Interviewer: A tryptophan on one of the target's strands lies right under this minibinder's first helix. The target is the ribosomal silencing factor RsfS from Clostridiaceae.

Its sequence is: MINNTMETVKIIIKAIDEKKGLDIRILDINNVSNIADFFIIAHGKSTRQVKAIADEIEKSLKEKAVLLGHKEGYRDGKWILLDYIDVVVHVFTEDERAFYGVERVWKDAKDICLDNF

The starting binder is: SRKEVLIPFLKYLFRMILRRLEGDEEARKRIEEAFKELIKEMEGVDDEDDMPDVFENLVRALLDAEAEFERENR

The predicted pose of the binder on its target:
Amino acid sequence: MINNTMETVKIIIKAIDEKKGLDIRILDINNVSNIADFFIIAHGKSTRQVKAIADEIEKSLKEKAVLLGHKEGYRDGKWILLDYIDVVVHVFTEDERAFYGVERVWKDAKDICLDNF
Amino acid sequence: SRKEVLIPFLKYLFRMILRRLEGDEEARKRIEEAFKELIKEMEGVDDEDDMPDVFENLVRALLDAEAEFERENR
Repeated sequence: MINNTMETVKIIIKAIDEKKGLDIRILDINNVSNIADFFIIAHGKSTRQVKAIADEIEKSLKEKAVLLGHKEGYRDGKWILLDYIDVVVHVFTEDERAFYGVERVWKDAKDICLDNF
Repeated sequence: SRKEVLIPFLKYLFRMILRRLEGDEEARKRIEEAFKELIKEMEGVDDEDDMPDVFENLVRALLDAEAEFERENR
């Protein structure tokens, strides 16, 4: 059982890394919006890998009794959103991440160093 | 298409903002009006190569509207 947002973030990062997710970014968005505390952004090389990353995240958090609030985009696997309320995960294919440049939209958010995890 | 990928995420972002404004009907109404205008702009985009800039502008506009509300209501 997990009791805080940072433990959720740690589990998510480990799950992404386990499935070889790339270029993991952790954004503290509290200075930008109240929609969540953190965004986690990563990509895979294919829709299959993106789905595998999302599946591993869900599996790892379910084992800790952390319930998913909402999932979007899973069928296509180009941009999967996993909403854990205070933490929102975005897993893209590499091409979709490059196309939208989603980090640019959140440029005012504080980038959290992966060394903390 | 890129619109088919993008519009659902914009709608979900909008729902996330509304979730944080529960209990303040005036703020929710203002955000809803802003979102309707932004969706009209998105639906009017002809060139999918413009979608990244349109996406950024739409998200920024929604976040600006939320920030203005936060300043007014603590």

How does it sit?

Designer: Binder helices 1 and 3 meet at that tryptophan, target W79, and cover neighbouring strands, loops and helical residues. All structures and binding effects here are computed estimates that still await experiment.

Interviewer: The start is our incumbent. Imagine a version differing only by R2M and V59W. How would its affinity compare?

Designer: Lower, by prediction, so the incumbent stays. Binder R2 pairs with target E96 and lies against F99 and Y100, while binder V59 rests on target V105 and W106. Lost charge or added bulk could be responsible, but the variant cannot be placed reliably, so its contacts are unknown.

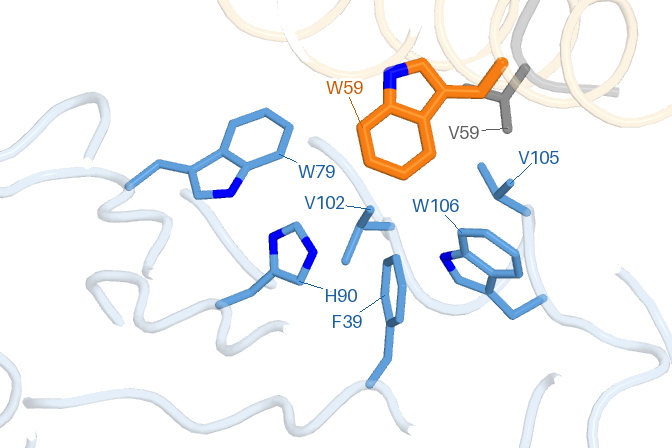
V59W near target W79, V105 and W106, with the old side chain gray, the new one orange and target residues blue. These views use one predicted model apiece and draw its polar contacts as dashes; only those that persist from model to model count as bonds in the text.

Interviewer: Assuming the P8R, Y12W variant were built, would it beat the incumbent?

Designer: The prediction says yes, and both mutations carry forward. In helix 1, arginine adds a salt bridge to target E72, which proline merely touches. Tryptophan keeps tyrosine's contacts with target H70, L81 and D83, hydrogen bond included, and also reaches V88. Either could help.

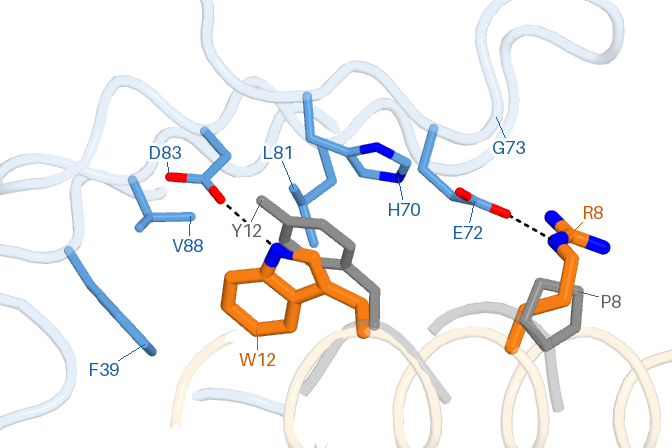
Y12W and P8R with target H70, E72, L81, D83 and V88.

Interviewer: Give me a call on L6P: keep, cut, or indifferent?

Designer: Cut; predicted binding worsens. Proline still touches target Y100, as leucine does, but binder R2 and V5 stop packing against that ring. Lacking a backbone NH, proline probably distorts helix 1.

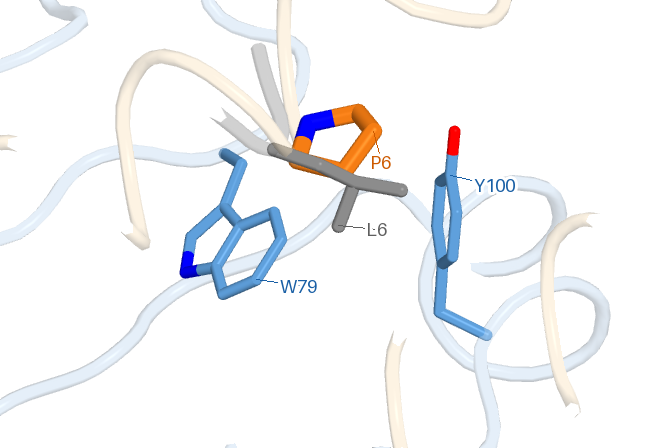
L6P with target W79 and Y100.

Interviewer: How do V5T and F9M alter recognition of the target?

Designer: Modelled recognition improves, giving a new incumbent. Threonine keeps valine's contacts with target W79 and Y100. Methionine retains target W79 and L81 but trades H90 for E72, and binder L6 regains W79. A flexible chain may fit this strand surface better, though neither mutation is tested alone.

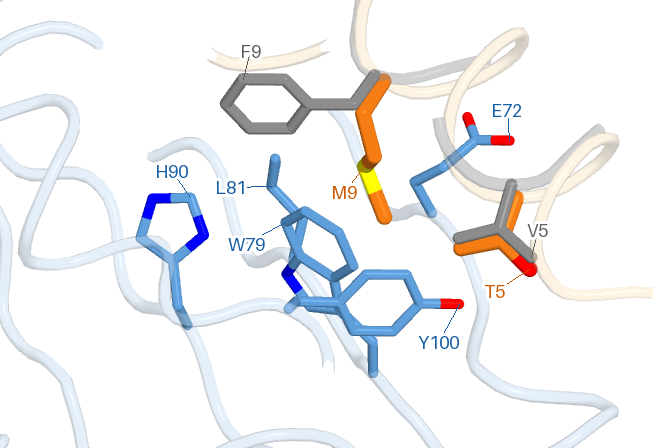
F9M and V5T with target E72, W79, L81, H90 and Y100.

Interviewer: Does the I17V, P52S variant outperform the incumbent?

Designer: No, it is predicted to underperform. Binder position 17 only grazes target I35 either way, but binder L13 loses its contact there. In helix 3, serine swaps proline's packing on target F99 for hydrogen bonds to R104 and the Y100 backbone. Those bonds may not repay the lost nonpolar contact.

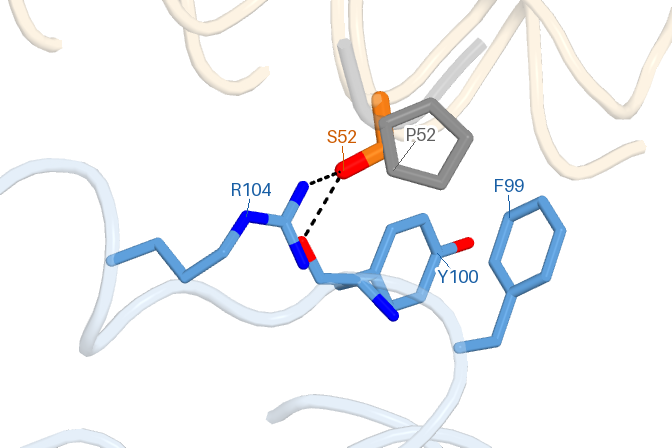
P52S with target F99, Y100 and R104.

Interviewer: With M16K alone, how would affinity compare?

Designer: Higher, by prediction, so lysine joins the incumbent. It preserves methionine's packing against target I35 and D83, then adds a salt bridge to D83 and hydrogen bonds to the backbones of I35 and I85. This spot seems to suit a long chain with a positive tip.

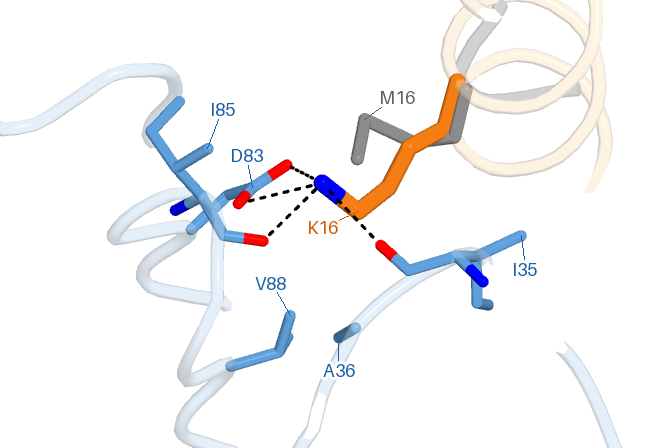
M16K with target I35, D83 and I85.

Interviewer: Would a variant with L6G, I17A and L63Q come out ahead?

Designer: No, it is expected to fall far short. Glycine leaves target W79 and scarcely reaches Y100, and may loosen helix 1. Alanine, like isoleucine, just brushes target I35. Glutamine keeps leucine's contact with target W106 but puts a polar group against the ring. The blame cannot be divided.

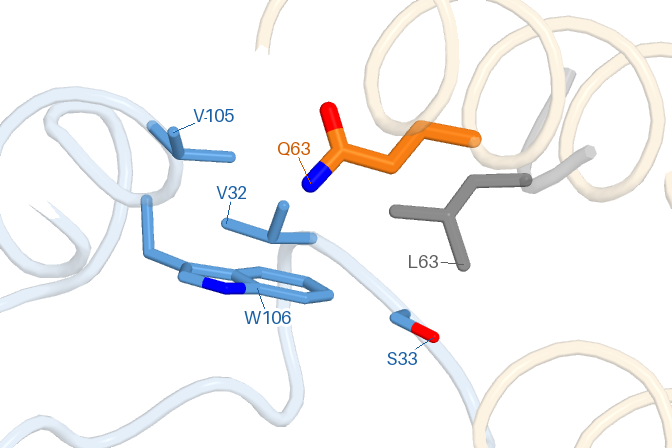
L63Q with target V32, S33, V105 and W106.

Interviewer: Your call on L6A with V59S?

Designer: Indifferent; predicted binding is flat, and the incumbent stands. Alanine also gives up target W79 and most contact with Y100, while serine keeps target V105 but loses W106. Fresh contacts, from binder M51 to target F99 and binder R60 to target V105, might compensate.

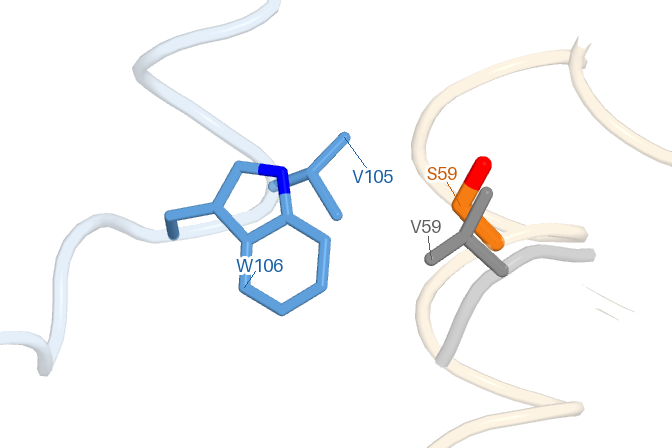
V59S with target V105 and W106.

Interviewer: What do W12S and F55A do to recognition?

Designer: It worsens in the model, so neither stays. Serine replaces tryptophan's spread over target H70, L81, D83 and V88 with a hydrogen bond to H70. In helix 3, alanine loses phenylalanine's contacts with target W79 and V105. Removing both rings probably leaves too much surface uncovered.

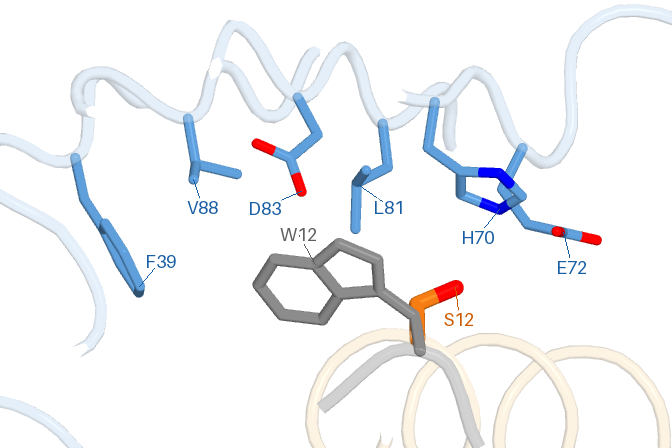
W12S with target H70, L81, D83 and V88.

Interviewer: Does L6I with L63V outperform the incumbent?

Designer: No, they are predicted to perform alike, and both leucines remain. Isoleucine holds target Y100 but drops W79; valine holds target W106 and adds V32. These nonpolar swaps seem tolerated together.

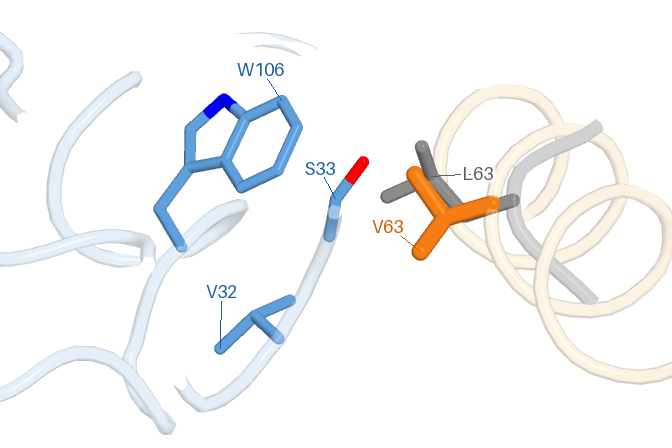
L63V with target V32, S33 and W106.

Interviewer: Imagine L6Y, W12L and E48V together. How would affinity compare?

Designer: Much lower, by prediction, so they are dropped. Tyrosine leaves target W79 for F99 and hydrogen-bonds to the Y100 backbone. Valine, in helix 3, touches target F99 just as glutamate does. Leucine keeps target H70 and L81 and picks up E72, but loses V88 and the hydrogen bond to D83. That loss is a plausible cause, though it is not isolated.

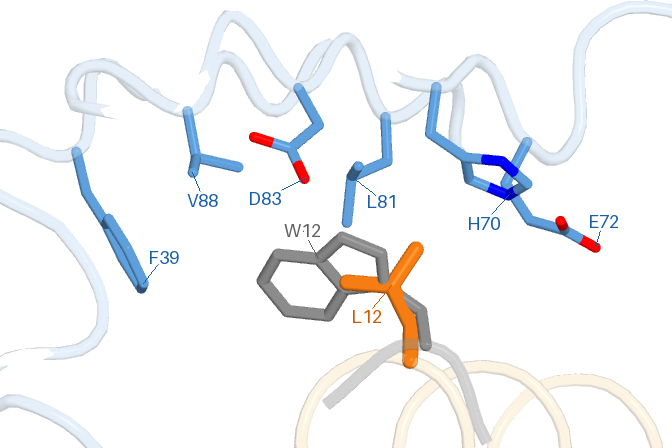
W12L with target H70, E72, L81, D83 and V88.

Interviewer: Would M51L beat the incumbent?

Designer: Probably not; they are predicted to be even, so methionine stays. It has no consistent target contact from this spot in helix 3, and leucine only skims target F99.

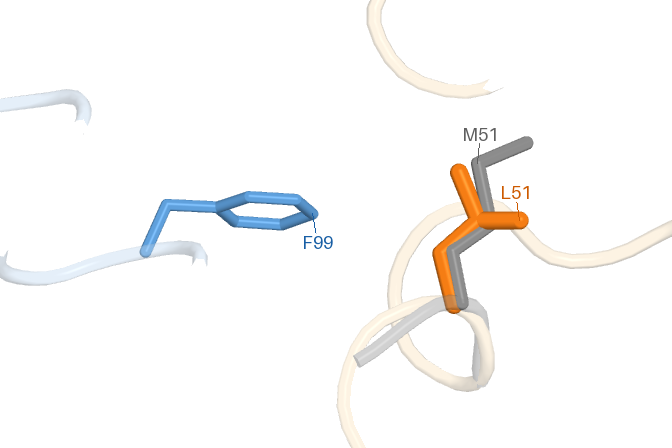
M51L with target F99.

Interviewer: Keep, cut, or indifferent on F69L?

Designer: Keep; predicted binding improves. Neither side chain at this helix 3 position steadily touches the target, so the contacts don't explain the gain. An effect on the binder's own packing is only a guess.

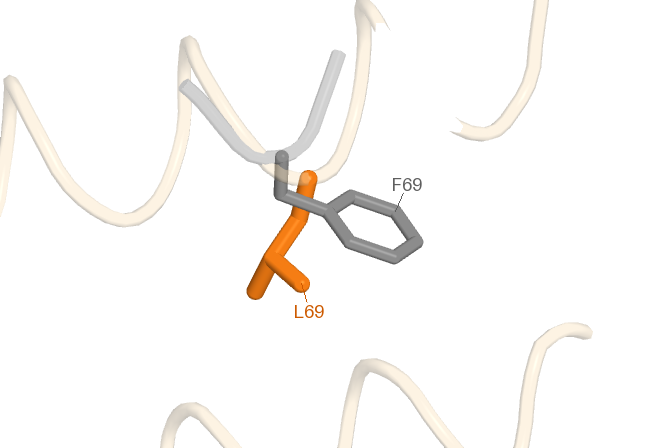
F69L, with no target residue close enough to draw.

Interviewer: With F69L in place, how does M51L alter recognition?

Designer: Modelled recognition is unchanged, and the incumbent holds. Leucine again gains only a glancing touch on target F99.

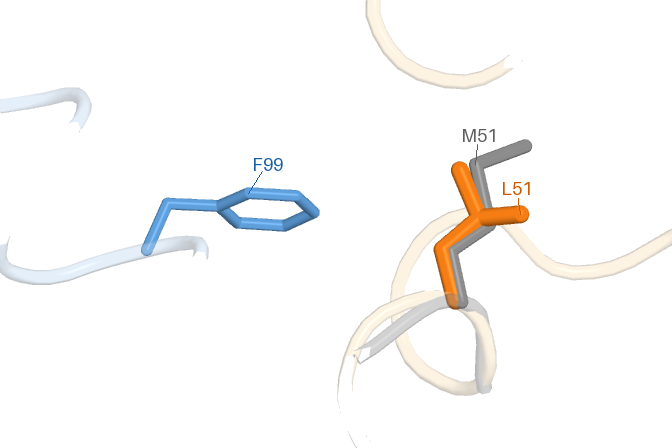
M51L with target F99.

Interviewer: Does the R20V, F55Y, L63I variant outperform the incumbent?

Designer: Yes, it is predicted to, and all three carry forward. Valine stays against target N34 and I35 without arginine's hydrogen bond to the N34 backbone, which binder E66 now bonds to, along with target S33. Tyrosine keeps target W79 and adds V105. Isoleucine trades target I35 for V32, retaining S33 and W106. Binder R60 also gains a salt bridge to target D108. Helix 3 may sit better, but no single mutation earns the credit.

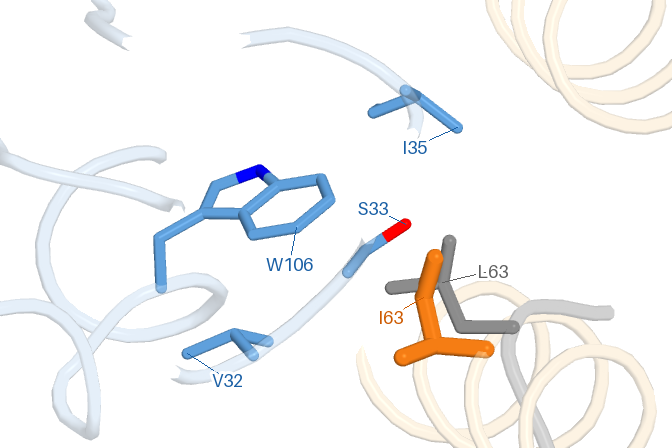
L63I with target V32, S33, I35 and W106.

Interviewer: And how would affinity compare with M51L on this incumbent?

Designer: Comparable, by prediction, so it is left out. Leucine's faint contact with target F99 apparently adds nothing over methionine.

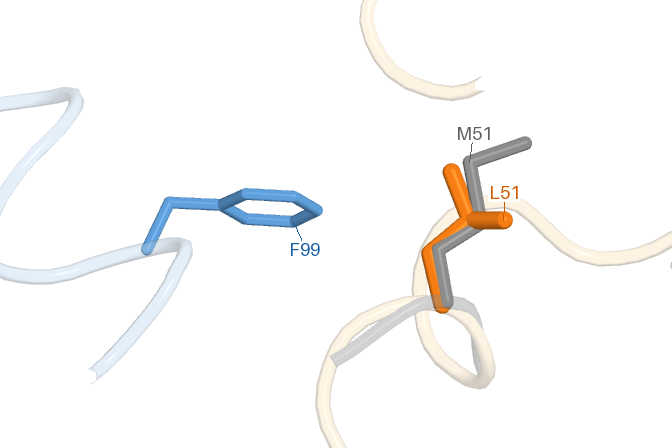
M51L with target F99.

Interviewer: Which design is best overall?

Designer: The one carrying V5T, P8R, F9M, Y12W, M16K, R20V, F55Y, L63I and F69L. It is predicted to bind far better than the start, with a confidently modelled interface.

Its sequence is: SRKETLIRMLKWLFRKILRVLEGDEEARKRIEEAFKELIKEMEGVDDEDDMPDVYENLVRALIDAEAELERENR

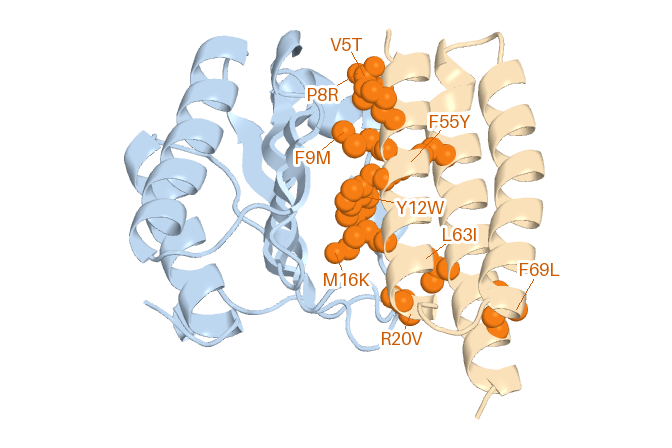
The final complex, with the target pale blue, the binder pale orange and side chains that differ from the start as orange spheres.

Interviewer: So what does this target want from a binder?

Designer: The predictions favor a large aromatic at binder position 12, covering target L81 and V88 while hydrogen-bonding to D83, and lysine at 16 for D83 and the nearby loop backbones. That lysine and the noncontacting leucine at 69 are the only gains seen in isolation.

The favored design also puts methionine at 9 and tyrosine at 55 against target W79, and branched nonpolar residues at 59 and 63 against W106. Around them, binder R2, R8 and R60 pair with target E96, E72 and D108, and binder D53 and E56 with target R104.

The predictions argue against proline at 6 and, from combined mutations only, against glycine or tyrosine there, shrinking 12 or 55, serine at 52, glutamine at 63, or pairing the loss of R2 with a bulky 59.